# A nanobody interface with a bacterial response regulator

The starting design was a 117-residue nanobody (VHH), modelled against a response regulator transcription factor from the Terrabacteria group, possibly a single domain of it. All structures and binding effects described here were computed, and none was measured. Numbering is sequential along each chain.

Target sequence: MSQILIIEDEPRIAAFLEKGLRKHGYETAIATDGAEALKMVQQESFDLLLLDLGLPVKDGWTVLKELKQTQQNVPNVIILTARADDSDRFNSVQLGAKDYITKPFRLNELISRVQSILAGQ

Starting nanobody: QVQLVESGGGLVQPGGSLRLSCAASRSISSFIFVGWYRQAPGKERESVASHESDGGTEYADSVKGRFTISRDNAKNTVYLQMNSLKPEDTAVYYCTTISEEYEELSWGQGTQVTVSS

Backbone model:
Amino acid sequence: MSQILIIEDEPRIAAFLEKGLRKHGYETAIATDGAEALKMVQQESFDLLLLDLGLPVKDGWTVLKELKQTQQNVPNVIILTARADDSDRFNSVQLGAKDYITKPFRLNELISRVQSILAGQ
Amino acid sequence: QVQLVESGGGLVQPGGSLRLSCAASRSISSFIFVGWYRQAPGKERESVASHESDGGTEYADSVKGRFTISRDNAKNTVYLQMNSLKPEDTAVYYCTTISEEYEELSWGQGTQVTVSS
């Protein structure tokens, strides 16, 4: 059973993501800022992170950099963002993210990408 | 997908008022969540106001008593009435919705609000 960390500061968006992922057979946890997310990754094993770039406390870019510097086995990361900037997409790949999804999106699109990444493990 | 178009931003002096609108391309009566967020240059995104389907509203402490979120389901429009504006309210304001019926998270392009003398 794959375990997914949702890193999202808006509780209603986090709940929407969690409900959808659990409906498709994934276990989920929620971190509401980057510092909480980094702490949870140190304490638990996750197969995938869903990471919002605009997090409070530590932004999503900082979370990615610290994971790369401190983790022996970095989990798969999908970036969620409202930004459509090509440089942000390029930077996410440089930091090791597996996918980059802009809002708006439908839940089925997210689930398909999660399934693709985790199947490729 | 639901299209969201924000409008009503602009330049206003401190103490002034603006009303932001967020027009949806589909009915908003079944949306479980509608929210306004803002982001100033070099700052983190923050939630400003939200309206849930059960009628509940929440506001950031920094805007309580000054801002009011509302919906007009007949016009498929969400509003943010902003009174007693301060320079600290300067930001791009974004409308966000969650549709349970369409299982969709939607996010507008944003409208600039600038509070300056």

The nanobody's CDR3 lay across a hydrophobic patch formed by target I13, F16 and F105, while acidic CDR2 residues met target R12. In the framework, Y37 hydrogen-bonded to target E10, R45 formed salt bridges with target E8, D9 and D52, E44 rested on target P56, and W107 touched target A82 and K103.

A script made replacements in the nanobody, and each variant was compared with the best so far, the working design.

## The CDR loops and the target's charged side chains

The first variant combined F33->Y, G56->I and E100->K. F33 had rested against target E10 and R12, G56 had no lasting contact, and E100 had formed a salt bridge with target K19. Predicted binding was essentially unchanged, so the starting design stayed. Y33 kept the same neighbors, while I56 and K100 found no steady partner, suggesting that the K19 bridge was dispensable.

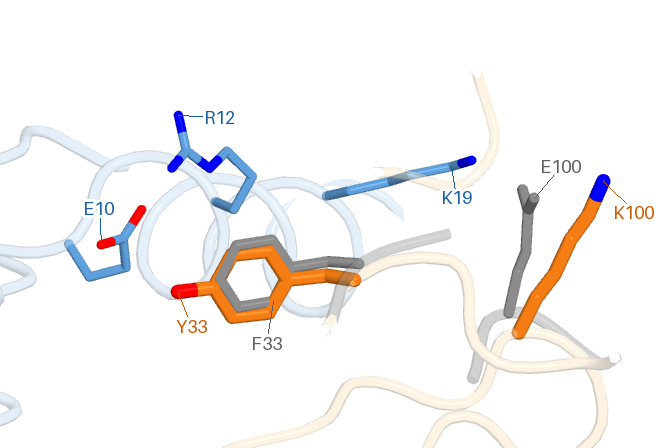
F33->Y and E100->K near target E10, R12 and K19, with old side chains gray, new ones orange and target residues blue. Each close-up shows one of several predicted models, with close polar atoms joined by dashes; the text goes by what most predictions agree on, which may be fewer bonds.

Next came E52->P, E58->Y and L105->N. Both glutamates had paired with target R12, and L105 had nestled among target I13, F16, K103 and F105, bonding backbone to backbone with F105. The calculation strongly disfavored this variant and could not place it reliably. Losing the charges around R12 and putting an amide into a hydrophobic patch were both plausible costs.

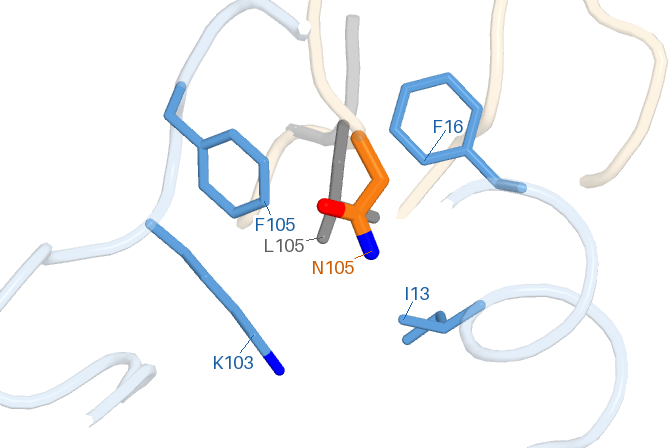
L105->N, overlaid on the earlier pose, with target I13, F16, K103 and F105.

S50->G and E104->D shortened a serine that grazed target R12 and a glutamate that lay against target R106. The variant ranked about level and was not kept. G50 had no steady contact, and D104 only brushed target F16, F105 and R106, so neither original contact seemed essential.

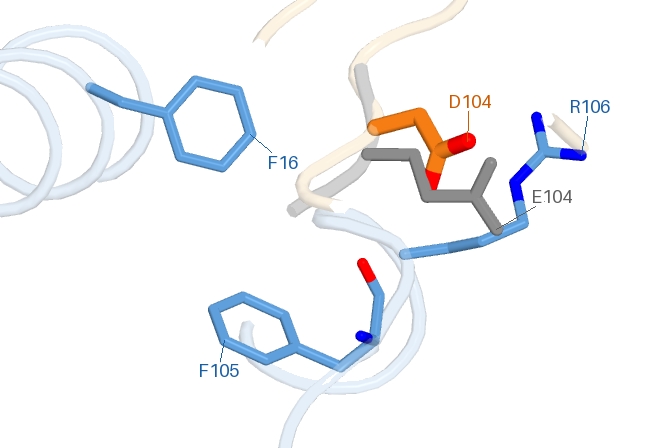
E104->D beside target F16, F105 and R106.

I98->L was paired with E103->T. I98 had pressed against target R12, I13 and F16, while E103 had bridged to target K23 and met target L107 through packing and a backbone hydrogen bond. Predicted binding was far weaker, with no dependable pose. Leucine branches differently from isoleucine, and threonine is shorter than glutamate, so either could have spoiled the fit.

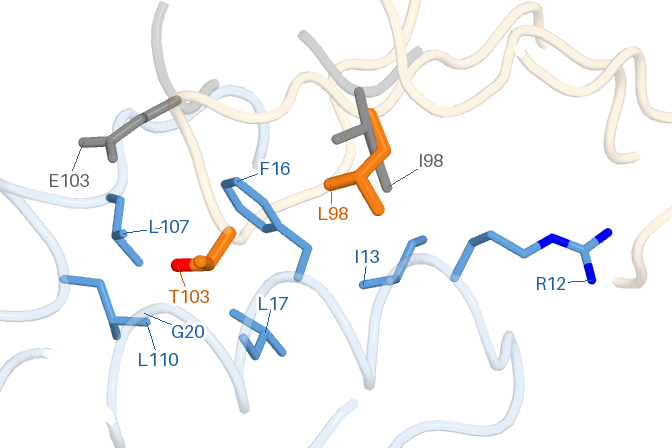
I98->L and E103->T, overlaid on the earlier pose, near target I13, F16 and L107.

E58->D, E100->Q and E103->Y altered the partners of target R12, K19 and K23, respectively. This variant ranked much lower, and its placement was uncertain. Since E100 had already tolerated charge reversal, suspicion fell on the other replacements, particularly the bulky ring near target L107.

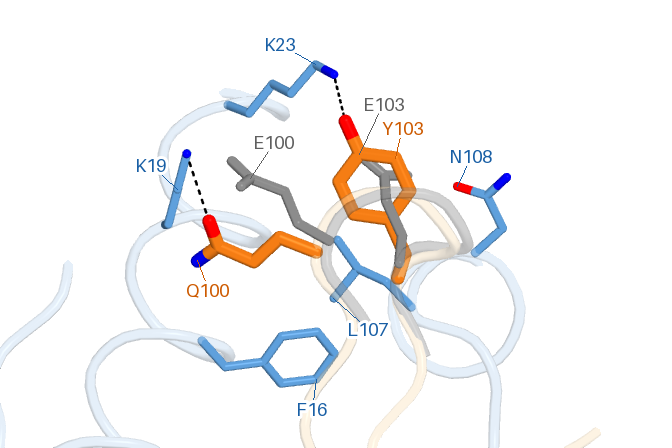
E103->Y and E100->Q near target K19, K23 and L107.

## Target R12 and the adjoining hydrophobic patch

E52->I removed a salt bridge to target R12, alongside E100->Q and E104->D at the contacts with target K19 and R106. The combination was predicted to diminish binding and gave no reliable pose. Earlier tolerance at positions 100 and 104 made the loss of E52 the likeliest cause.

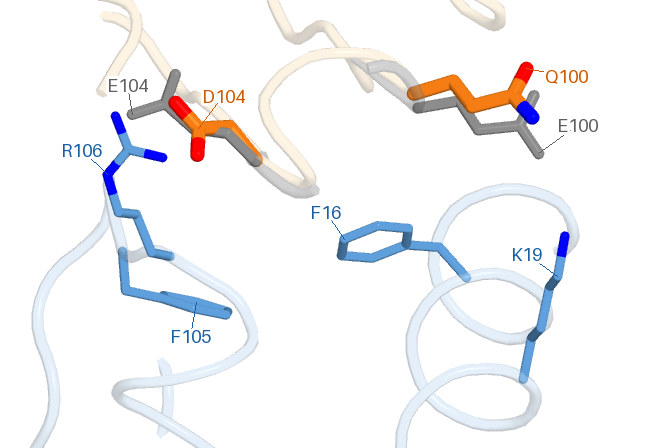
E104->D and E100->Q near target K19, F105 and R106.

F33->I, E52->Y and I98->T replaced residues that all touched target R12. Predicted binding was much weaker, and the binding mode was unresolved. The arginine may have missed both its countercharge and its nonpolar surroundings.

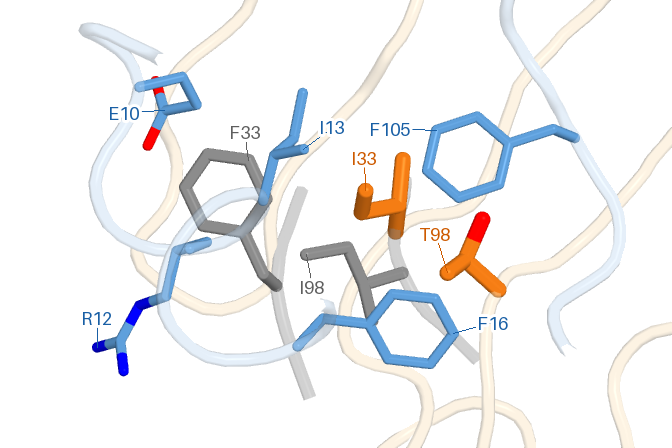
I98->T and F33->I near target E10, R12, I13 and F16.

A more conservative set followed: F33->Y beside target E10 and R12, with I98->L and L105->I on the patch around target I13 and F16. It ranked lower and could not be positioned with confidence. Y33 had been tolerated before, and the other replacements merely exchanged isomers, suggesting that the patch was sensitive to shape.

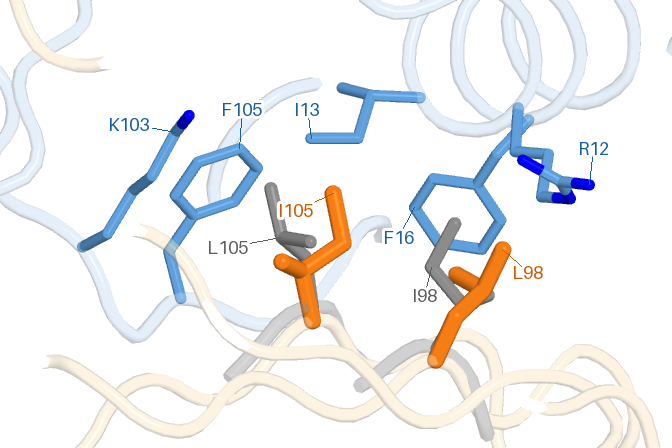
L105->I and I98->L near target I13, F16 and F105.

E52->M and L105->F changed an acidic partner of target R12 and the leucine against target F105. The calculation disfavored the pair, leaving the pose in doubt. Methionine cannot form a salt bridge, and the phenyl ring may have crowded the patch.

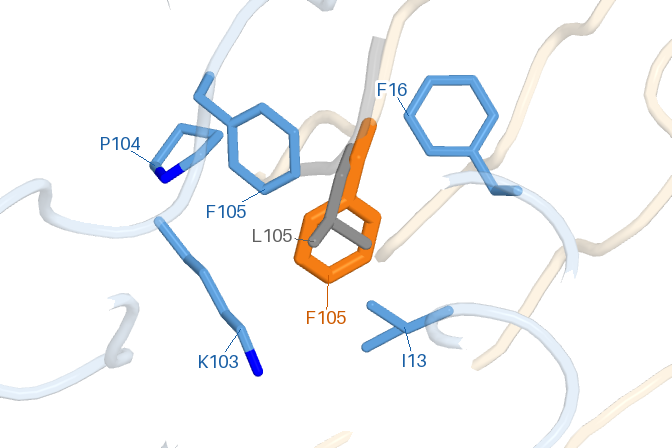
L105->F beside target I13, F16, K103 and F105.

E52->M was then combined with F33->L, which removed the ring lying on target E10 and R12. Predicted binding was weaker, without a trustworthy pose. The recurring loss of E52 pointed to its charge, although the missing ring could also have contributed.

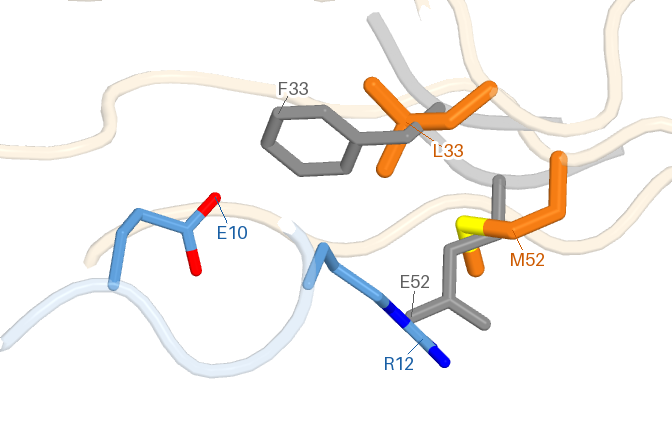
F33->L and E52->M beside target E10 and R12.

I98->N, E100->L and S106->N affected the packing on target R12, I13 and F16, the bridge to target K19 and a glancing contact with target P104. The variant ranked far lower and had no well-defined placement. A polar amide against the hydrophobic patch was the most plausible liability. The starting design remained the working design.

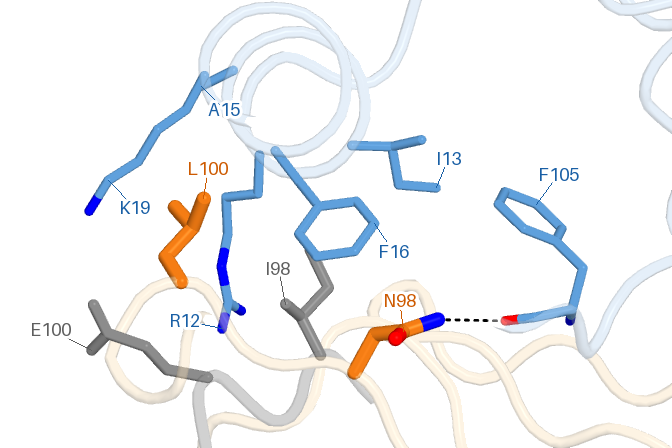
I98->N and E100->L near target I13, F16 and K19.

## CDR3 beside the target's P104–R106 loop

Y102->E and S106->G replaced residues that only skimmed target R106 and P104, respectively. The calculation favored this variant, which became the working design. E102 formed a salt bridge with target R106, while G106 still grazed target P104. Nanobody F33 lost contact with target E10, and L105 with target F16. The new charge pair probably helped, though glycine's flexibility could have contributed.

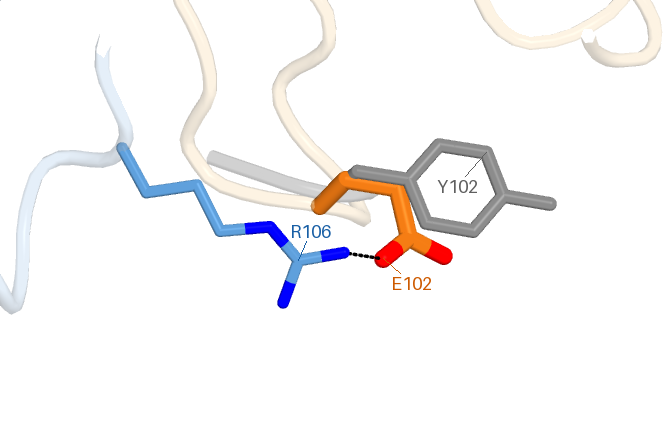
Y102->E beside target R106.

S99->K and E104->Y came next. S99 had lightly touched target F16, and E104 now had its own salt bridge to target R106. The pair was predicted to diminish binding sharply and was dropped. K99 found no steady partner, and Y104 lay against target P104 and F105 instead of R106. The contacts of nanobody F33 with target E10 and L105 with target F16 returned, but larger side chains may have unsettled CDR3.

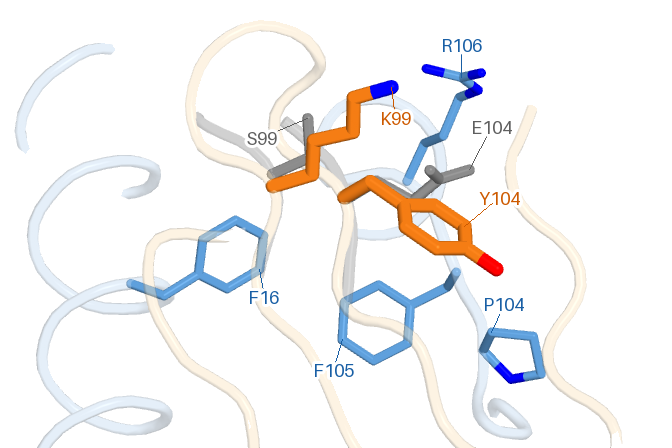
E104->Y and S99->K near target F16, P104, F105 and R106.

## Both flanks of the hydrophobic patch

S50->N and E58->N changed a faint contact and a salt bridge, both with target R12. Predicted binding held roughly steady, and the working design was retained. Neither asparagine engaged the target consistently, suggesting that E58 was expendable while E52 remained.

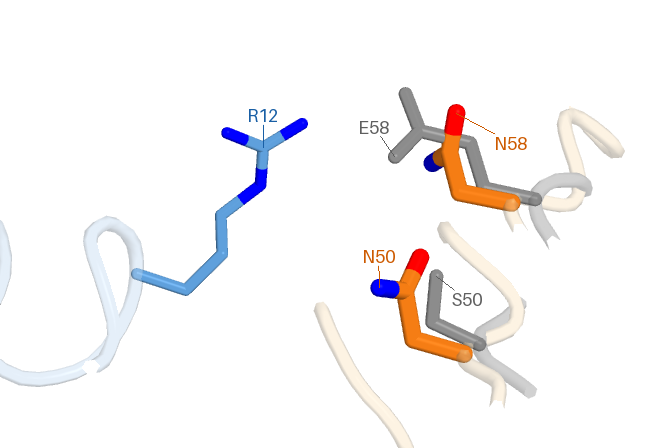
E58->N and S50->N near target R12.

S99->W and E103->F placed aromatic rings where serine had brushed target F16 and glutamate had met target K23 and L107. The variant was heavily disfavored by the calculation, with no convincing pose. Crowding at either position would fit the earlier results there.

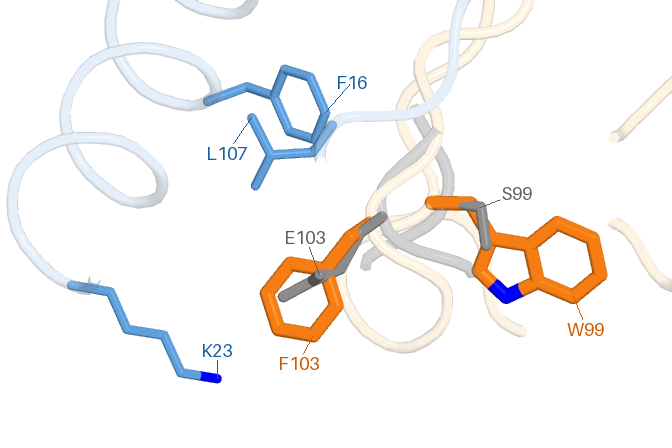
E103->F and S99->W near target F16, K23 and L107.

F33->Y, at the contact with target R12, was joined by V34->T and G56->I at positions with no lasting target contact. The ranking was about the same, and nothing was carried forward. Y33 still lay on R12 and the others stayed unengaged, consistent with an interface that had hardly changed.

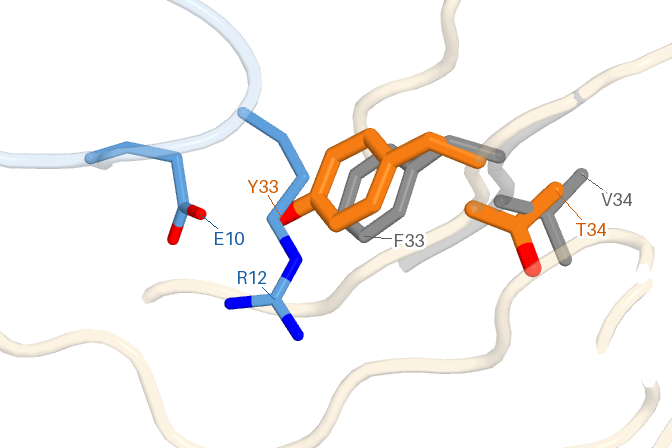
F33->Y and V34->T near target E10 and R12.

F33->Y was also combined with E104->S and L105->V. F33 had touched target R12, E104 had bridged to target R106, and L105 had contacted target I13, K103 and F105. Predicted binding was stronger, and this became the working design. Y33 now hydrogen-bonded to target E10, S104 still touched target R106, and V105 kept the leucine's contacts while also reaching target F16. Nanobody E103 exchanged its bridge to target K23 for packing on target F16, and R45 gained a hydrogen bond to the backbone of target G54. Smaller side chains may have let CDR3 settle more closely, but no replacement could be credited individually.

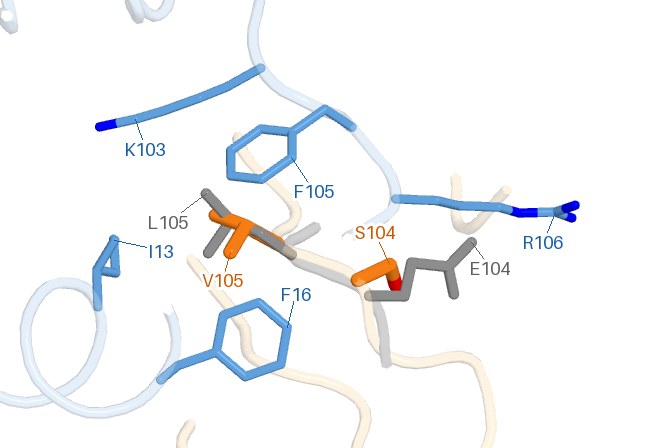
L105->V and E104->S near target I13, F16, F105 and R106.

## What this target wants from a binder

The best design carried F33->Y, Y102->E, E104->S, L105->V and S106->G. It ranked far higher than the start, with a moderately confident predicted interface.

Final nanobody: QVQLVESGGGLVQPGGSLRLSCAASRSISSFIYVGWYRQAPGKERESVASHESDGGTEYADSVKGRFTISRDNAKNTVYLQMNSLKPEDTAVYYCTTISEEEESVGWGQGTQVTVSS

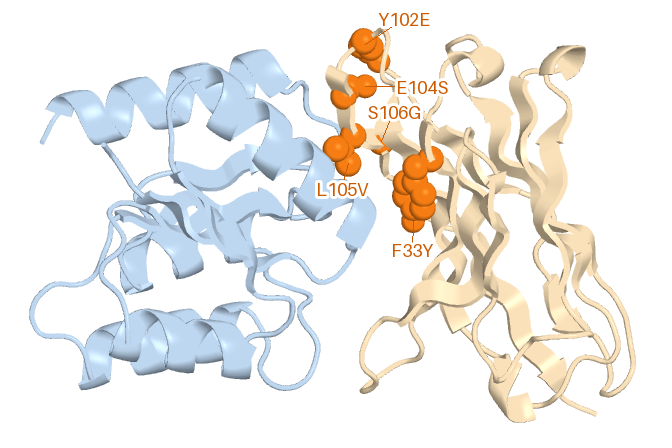
The final complex, with the target pale blue, the nanobody pale orange and side chains differing from the start as orange spheres.

The predictions favor closely fitting aliphatic side chains on target I13, F16 and F105: isoleucine at nanobody position 98, and valine or leucine at 105. Around target R12 and E10, they favor glutamate at 52 and an aromatic ring at 33. Nanobody E103 appears worth keeping, perhaps for its fit against target L107, since its bridge to target K23 proved dispensable. Framework residues Y37, E44, R45 and W107 stayed in contact but were never varied.

Near target R106 and P104, the predictions favor glutamate at nanobody position 102 and small residues at 104 and 106. These were adopted only in combinations, and the E102 bridge was not among the final model's main contacts. The nanobody's salt bridges from E58 and E100 appear optional.

The predictions argue against uncharged residues at 52, polar residues at 98 or 105, and bulky ones at 99 and 103–105. Even exchanging leucine and isoleucine on the hydrophobic patch warrants caution.